Interviewer: How can a small binder cover an exposed phenylalanine and its greasy neighbours while also satisfying the lysines and polar side chains around them? That is the problem at this largely helical site on pimelyl-[acyl-carrier protein] methyl ester esterase from Weeksellaceae.

The target sequence is: MLFYESIGVGKPIVFLHGFLENHKIWNRLQNDLFHHNQIITIDLPGHGNSENFQEVNTMEEMAEKVIEVLDELNLEKVAFVGHSMGGYVTCALADLFPERVENIVLINSSTLPDDEAKKNQRLKACETARKNFNALVSFSMPTLFAAHHRDQFKDELKFVKEIALKTPIEGVCAALKGMRQRPDRSSILYDFKGGIYIIVGMNDETVNPELFLILIPNLPNIHLYKFDGGHMAFIENYDEVLSILKSI

The starting minibinder is: GVKLNTHFPGLTPEENKELRKRLEKLIDAMRDGKSLGKVQDLFFEAAEVPKTDEDFDIMIETIEKLGFN

Backbone model:
Amino acid sequence: MLFYESIGVGKPIVFLHGFLENHKIWNRLQNDLFHHNQIITIDLPGHGNSENFQEVNTMEEMAEKVIEVLDELNLEKVAFVGHSMGGYVTCALADLFPERVENIVLINSSTLPDDEAKKNQRLKACETARKNFNALVSFSMPTLFAAHHRDQFKDELKFVKEIALKTPIEGVCAALKGMRQRPDRSSILYDFKGGIYIIVGMNDETVNPELFLILIPNLPNIHLYKFDGGHMAFIENYDEVLSILKSI
Amino acid sequence: GVKLNTHFPGLTPEENKELRKRLEKLIDAMRDGKSLGKVQDLFFEAAEVPKTDEDFDIMIETIEKLGFN
């Protein structure tokens, strides 16, 4: 069973963190939403307090483990909020278990698979992490924020880096391999009938929105929000993200 | 372009020269505002060379000081 926390009452919302994150990344949102919603935060396989299950943790297998949490909580159908890798898991949930998904919110994420260059970078990231994990984390964490935001959010950057460094190396590589092999799930933009809320940072180079923005259709259930910032919208654009989450 | 005289105690003179060259390319790319994809490729190329935790620490210190300005 994946580690989770559940607090509050009302419509359930499940929060799925990104690569090298854990449930604590959602602490501020949890505190501002639990009076209006049941807030469930989950540690994905190989992250936080959740065990690493396999050499490769696929987005599909992570989605299956998330369904086990819903079943444990007796929740039939819920909204999902996914950041980055958690957005890939959210896309898998909407594709494979649409009857369990009320709405999806994709924060700094995409329905697209990796291109070949990115697939190769994930393998090199695993190699580097095994040699010296601190080197990978120390190089990567500043790049998550837009350059013009790094001084403003230096304390948040430090917190995100501290969380990342606690990730077990087996979980790091299993997630990189899982992300590497994910399929194109852009069909959900047409096939998923619940609300789709897409939040992109226009300076996000980790999950560059350029190709994804071209792909998003103009449909009544799809809501697109662009902000001037990087990969960490729920930090860099907190008030707007909170407002969006209150409206789903 | 940046020029480095940094010494990596766990590396041979030839490996020191190679890592300095790779780091100069990386840091120049970061300071020139090249894409993150290019910068990441150059980082992983540089990260192939260090052999000890101390050499990795020196590499990261150099990148943090000169690359994220």

Designer: Every structure and binding outcome here is computed, and none is measured. The binder has three helices, with the second making most of the contacts. Each mutant is made from the best design so far and compared with it, and only improvements carry forward.

Interviewer: Binder Gly37, in helix 2, makes a backbone hydrogen bond to target Gln121. How would you classify Gly37 to Ser?

Designer: As affinity-enhancing in the prediction, so it carries forward. Serine keeps the backbone bond and adds a side-chain hydrogen bond to the same glutamine, which probably secures this end of the helix.

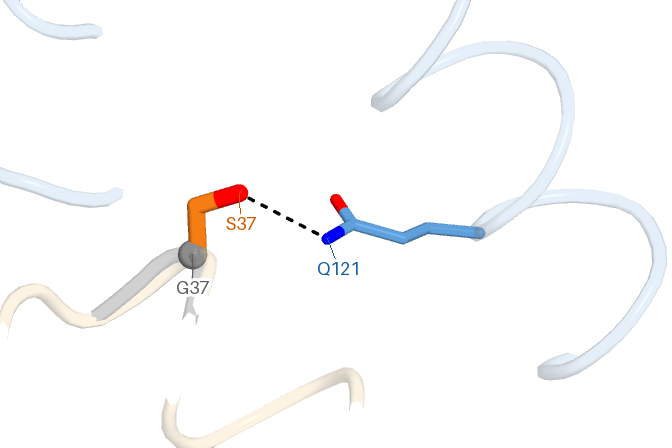
Gly37 to Ser beside target Gln121, with the old residue gray, the new one orange and the target's residues blue. Dashes in these pictures mark polar contacts in a single prediction; a bond that most other predictions lack is treated as absent in the text.

Interviewer: Binder Ala47, further along helix 2, grazes target Thr128 and Lys131. Does Ala47 to Glu strengthen the hold?

Designer: No, predicted binding gets much weaker, and no reliable bound arrangement emerges. There may be too little room for glutamate, despite the nearby lysine.

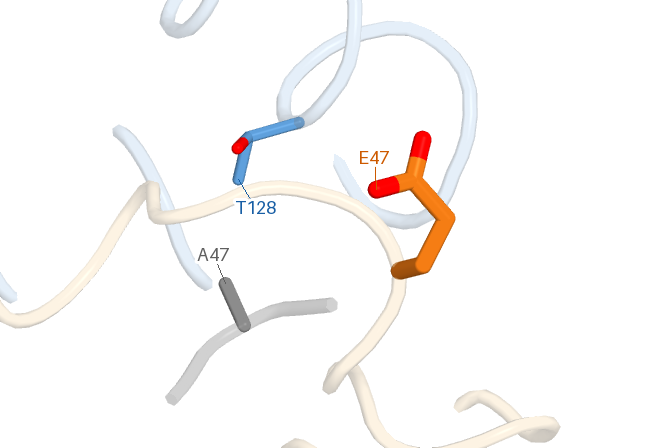
Ala47 to Glu, laid onto the earlier design's pose, near target Thr128.

Interviewer: Imagine Leu36 to Ile with Gln40 to Arg, both in helix 2. The leucine rests against target Thr143 and Glu205, with a backbone hydrogen bond to the latter. The glutamine only brushes target Lys118, Gln121 and Phe139. How would affinity compare?

Designer: It is predicted to be comparable, so neither is kept. Ile36 retains only the packing against Glu205, and binder Phe68 also loses Thr143. Arg40 lies against Gln121 and bonds to the Glu205 backbone, but brings its positive charge near Lys118. The gains and losses may cancel.

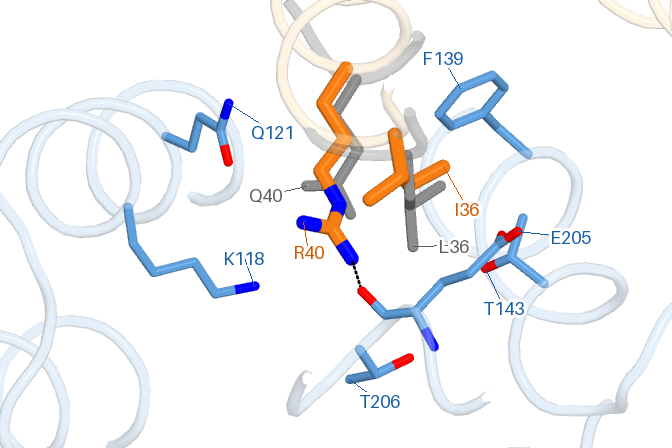
Leu36 to Ile and Gln40 to Arg among target Lys118, Gln121, Thr143 and Glu205.

Interviewer: Binder Phe44, in the middle of helix 2, contacts target Gln121, Lys124, Ala125, Thr128 and Leu136. Should Phe44 to Ile bind worse?

Designer: Yes, far worse by prediction. Isoleucine reaches only Lys124, and neighbouring binder Phe43 loses Thr128. A shorter, branched side chain apparently cannot span the surface that the ring covers.

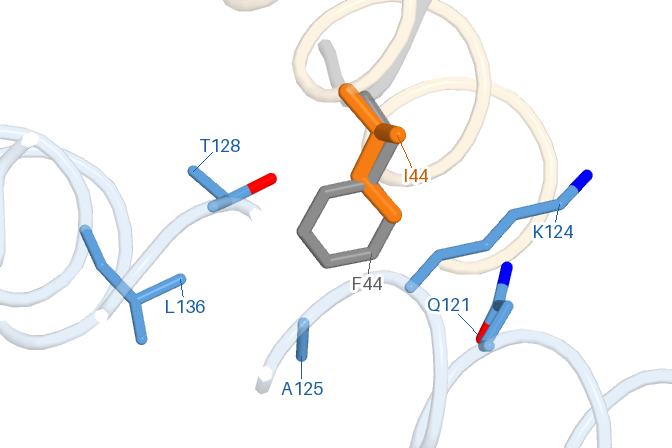
Phe44 to Ile against target Gln121, Lys124, Ala125, Thr128 and Leu136.

Interviewer: Phe68, in the binder's tail, lies on target Phe139, Pro142 and Thr143. Which class does Phe68 to Ile fall into?

Designer: Affinity-reducing, as modelled. Isoleucine finds no lasting contact, and a new backbone hydrogen bond from binder Pro50 to target Lys131 does not make up the difference. Aromatic rings pack well against proline and other rings, which may be what holds the tail down.

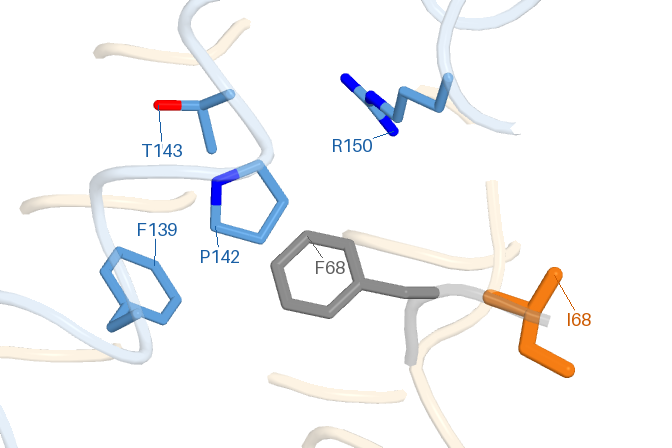
Phe68 to Ile near target Phe139, Pro142 and Thr143.

Interviewer: In helix 3, binder Phe56 sits against target Lys131, Asn132 and Ala135. Does Phe56 to His tighten binding?

Designer: No, computed binding is much weaker. Histidine keeps only Asn132. The Pro50 backbone bond appears again, but binder Glu48 loses its salt bridge to target Lys124. The smaller, more polar ring probably makes a poor cover for alanine and the lysine's carbon chain.

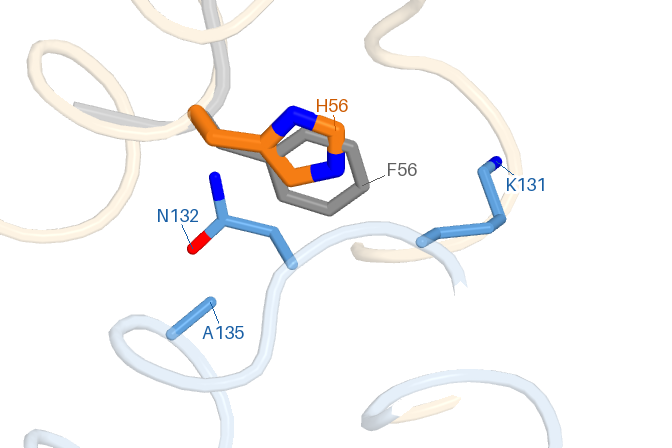
Phe56 to His beside target Lys131, Asn132 and Ala135.

Interviewer: Picture Leu26 to Phe, in helix 1, together with Ala47 to Leu. The original leucine just reaches target Phe139, and the alanine skims target Thr128 and Lys131. Where would affinity stand?

Designer: Far lower in the prediction, with no dependable pose to inspect. Either substitution could be responsible, although crowding at position 47 would also fit the glutamate result.

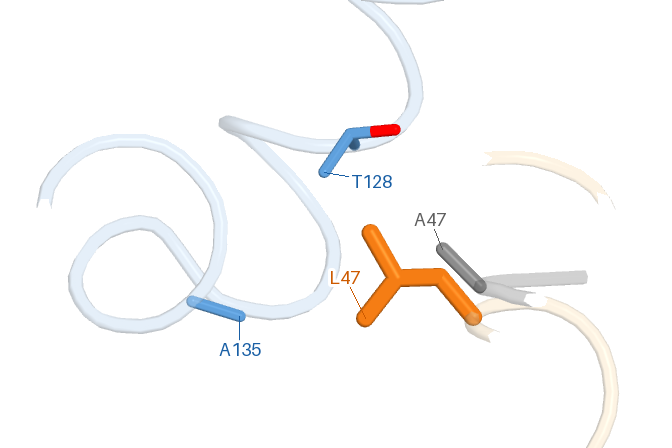
Ala47 to Leu near target Thr128 and Ala135.

Interviewer: Return to binder Phe56, on target Lys131, Asn132 and Ala135. Should Phe56 to Leu bind worse than the best design so far?

Designer: Yes, it is expected to be far worse. Leucine keeps Lys131 and Asn132 but misses Ala135. Binder Asp57 replaces Asp53 in bonding to Asn132, and Pro50 gains its backbone bond. Both histidine and leucine lose Ala135, suggesting that the phenyl ring's reach matters and greasiness alone is insufficient.

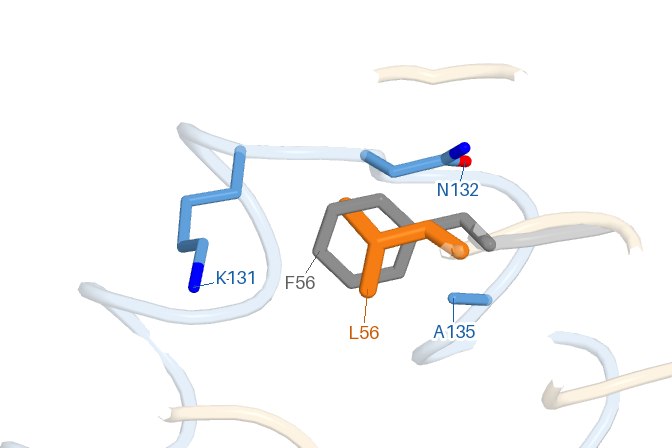
Phe56 to Leu beside target Lys131, Asn132 and Ala135.

Interviewer: A turn further along, binder Ile60 touches target Ala135 and Ser138. Is Ile60 to Tyr enhancing, reducing or neutral?

Designer: It is predicted to be strongly affinity-reducing. Tyrosine contacts target Ser138 and Phe139 and bonds to the Ser138 backbone, while binder Ile63 also reaches Phe139. Yet neither Tyr60 nor binder Phe56 now covers Ala135. The bulky ring may shift helix 3 off that small residue.

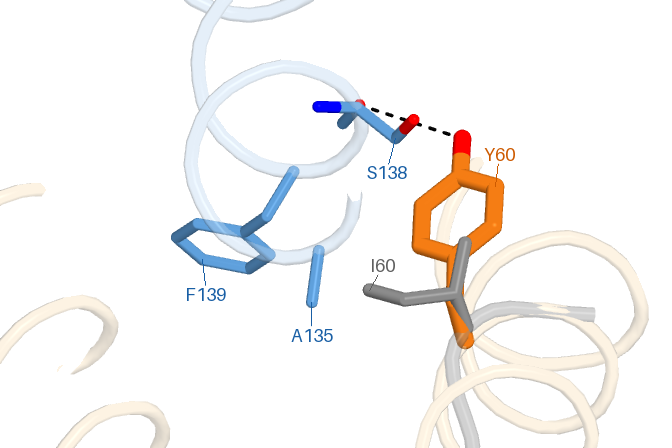
Ile60 to Tyr near target Ala135, Ser138 and Phe139.

Interviewer: Does Phe44 to Glu improve the grip, replacing the ring that spans target Gln121, Lys124, Ala125, Thr128 and Leu136?

Designer: No, modelled binding weakens greatly. Glutamate leans on Lys124 and hydrogen-bonds to Thr128, but forms no salt bridge. As with isoleucine, the likely cost is the loss of broad nonpolar packing.

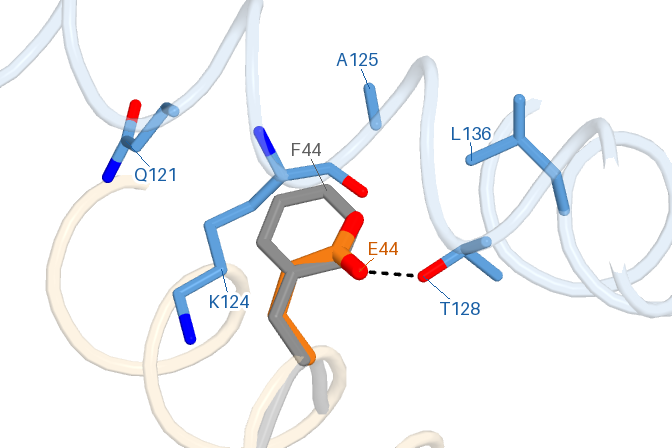
Phe44 to Glu against target Gln121, Lys124, Ala125, Thr128 and Leu136.

Interviewer: Suppose the only difference is Glu48 to Ser, in helix 2, where the glutamate forms a salt bridge with target Lys124. How would affinity compare?

Designer: Predicted affinity is roughly unchanged, and glutamate stays. The salt bridge goes, while Ser48 makes a backbone hydrogen bond to target Lys131. Either that compensates, or the bridge contributes little.

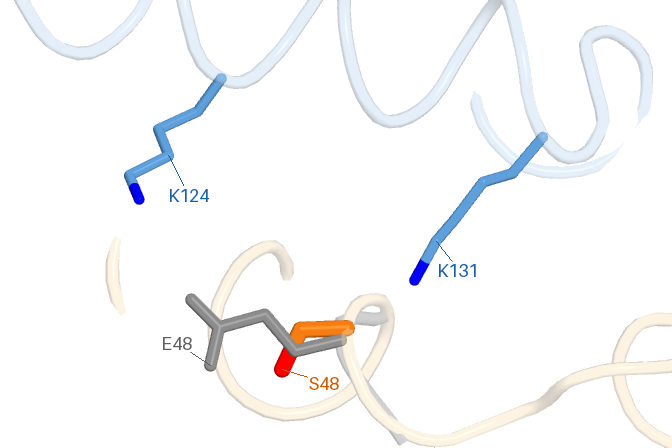
Glu48 to Ser near target Lys124 and Lys131.

Interviewer: Binder Gln40 makes only glancing contact with target Lys118, Gln121 and Phe139. Should Gln40 to Phe bind worse?

Designer: No, it is predicted to bind better, and it joins Ser37 in the best design so far. The ring settles against target Phe139, Ser140 and Thr143, and binder Leu26 and Ile63 also close in on Phe139. It seems to fill an underused space, without the charge that arginine brings there.

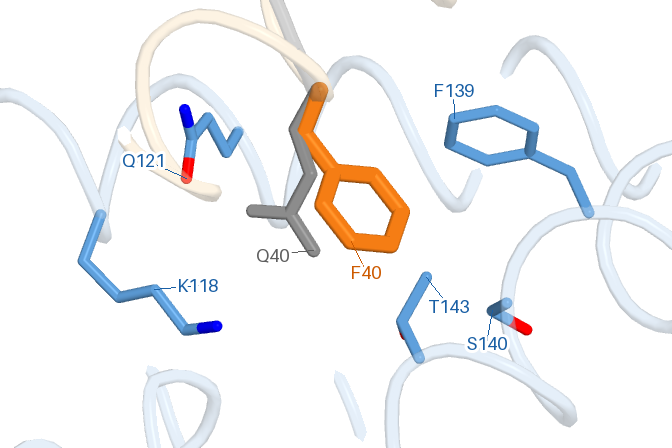
Gln40 to Phe among target Gln121, Phe139, Ser140 and Thr143.

Interviewer: How would you classify Leu36 to Met with Asn69 to Asp? The leucine contacts target Thr143 and Glu205, while the asparagine, at the binder's end, has no regular partner.

Designer: Neutral in the prediction, so neither is adopted. Methionine keeps both packing contacts but loses the backbone bond to Glu205, and Asp69 stays unengaged. Position 36 appears to tolerate several nonpolar shapes.

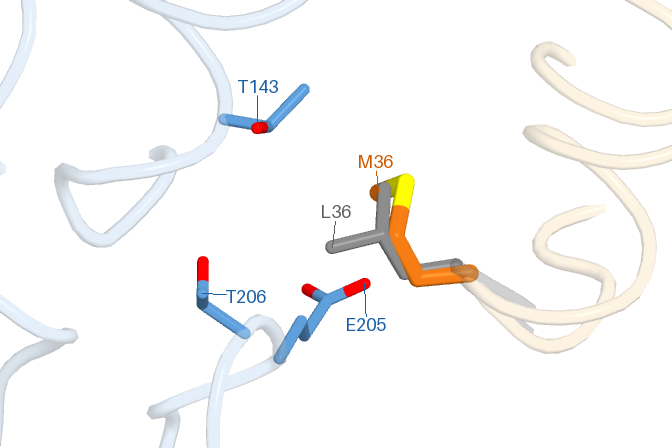
Leu36 to Met near target Thr143, Glu205 and Thr206.

Interviewer: In helix 2, binder Phe40 covers target Phe139, Ser140 and Thr143, and binder Phe43 covers target Thr128, Leu136 and Phe139. Does Phe40 to Tyr with Phe43 to Gly strengthen binding?

Designer: No, predicted binding falls sharply. Glycine hardly reaches Phe139, and tyrosine trades Thr143 for target Gln121. Some contacts form elsewhere, but binder Phe44 loses Thr128 and Leu136, and binder Leu36 loses its backbone bond. Glycine plausibly leaves a cavity and loosens the helix, though tyrosine's share cannot be separated.

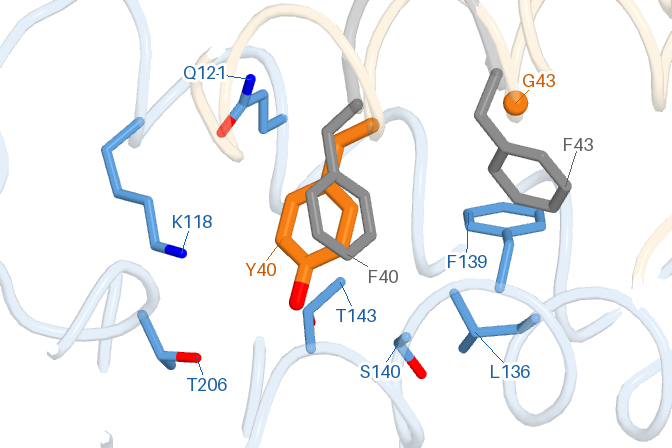
Phe40 to Tyr and Phe43 to Gly among target Gln121, Leu136, Phe139, Ser140 and Thr143.

Interviewer: Imagine Pro13 to Glu in helix 1, with Lys38 to Leu in helix 2. Neither original residue has a lasting contact with the target. What happens to affinity?

Designer: Computed affinity is higher, and both carry forward. Neither new residue engages the target steadily, so the contacts do not explain this. An effect on the binder's own fold is possible, but neither substitution can be credited alone.

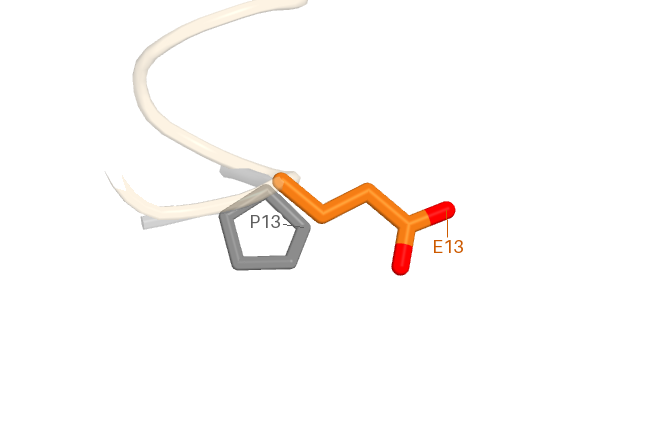
Pro13 to Glu, with no target residue close enough to be drawn.

Interviewer: Binder Glu48 now has a backbone hydrogen bond to target Lys131 as well as its bridge to Lys124. Should Glu48 to Asp bind worse?

Designer: No, it is expected to bind about the same, and glutamate remains. Aspartate forms salt bridges with both lysines but sits near target Glu127, whose repulsion may offset the added attraction.

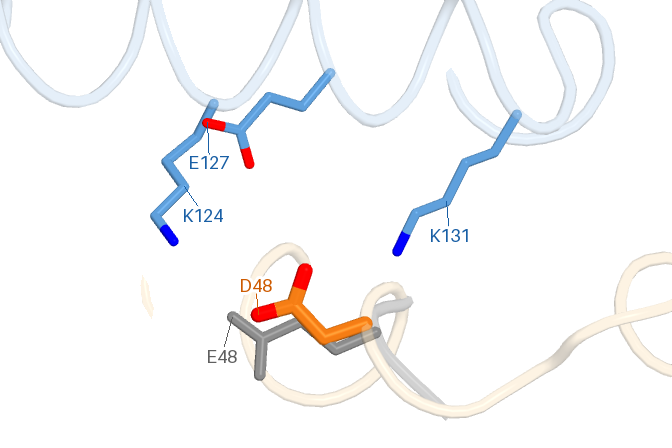
Glu48 to Asp near target Lys124, Glu127 and Lys131.

Interviewer: How would you class Phe43 to Met with Phe44 to Ile? Both rings touch target Thr128 and Leu136, with the first extending to Phe139 and the second to Gln121, Lys124 and Ala125.

Designer: As strongly affinity-reducing in the prediction, with no trustworthy placement on the target. Ile44 alone is already very costly in an earlier design, so this says little about methionine itself.

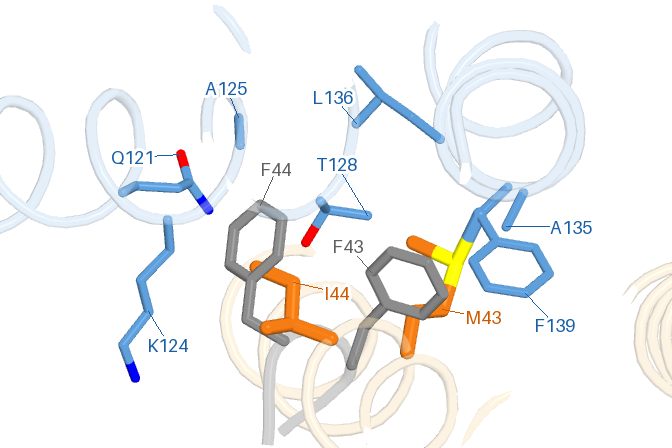
Phe43 to Met and Phe44 to Ile among target Lys124, Thr128, Leu136 and Phe139.

Interviewer: Binder Met30, in helix 1, rests on target Phe139, and binder Pro50, in a loop, lightly touches target Lys131. Does Met30 to Thr with Pro50 to Trp give a firmer hold?

Designer: No, modelled binding is much weaker. Threonine loses hold of Phe139. Tryptophan lies against Lys131, but binder Glu48 and Phe56 lose their contacts with that lysine, and binder Phe40 loses target Thr143. Threonine may be too short, tryptophan may displace its neighbours, or both.

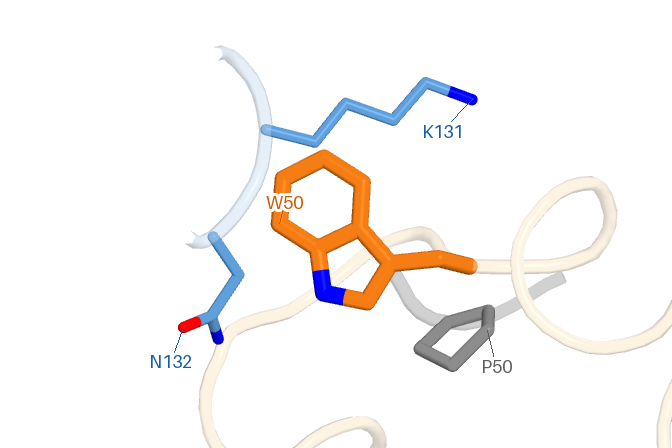
Pro50 to Trp beside target Lys131 and Asn132.

Interviewer: Which design is best overall?

Designer: The one carrying Gly37 to Ser, Gln40 to Phe, Pro13 to Glu and Lys38 to Leu. It is predicted to bind far better than the start, with a confidently modelled interface.

Its sequence is: GVKLNTHFPGLTEEENKELRKRLEKLIDAMRDGKSLSLVFDLFFEAAEVPKTDEDFDIMIETIEKLGFN

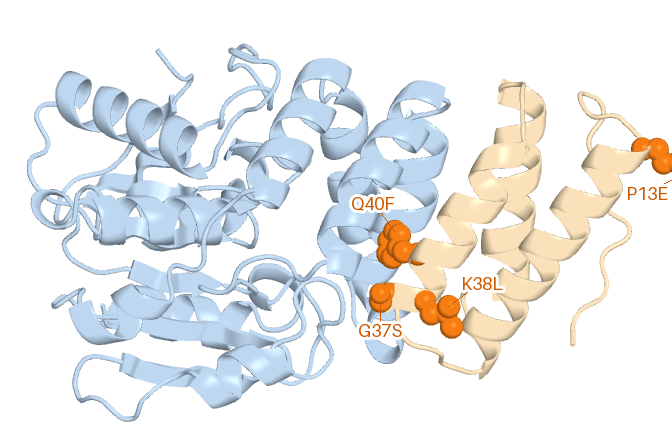
The whole final complex, with the target pale blue, the binder pale orange and side chains that differ from the start as orange spheres.

Interviewer: So what does this target want from a binder?

Designer: The predictions favor an aromatic face on helix 2. Binder Phe40 and Phe43 meet target Phe139, which is further enclosed by binder Leu26, Met30, Val39, Ile63 and Phe68. Binder Phe44 spans the patch around target Ala125 and Thr128, while binder Phe56 and Ile60 cover target Ala135. Single substitutions support phenylalanine at 40, 44, 56 and 68, and isoleucine over tyrosine at 60. The case for Phe43 and Met30 is less direct, because they change only in pairs.

At the edges, the predictions favor a serine at 37 to hydrogen-bond with target Gln121, and they allow some variety at 36 and 48. Binder Glu13 and Leu38 are favored as a pair, for reasons that remain unclear. The changes to avoid are shrinking the key rings or making them polar, adding bulk at 60 and probably 47, and giving up nonpolar packing for an extra hydrogen bond.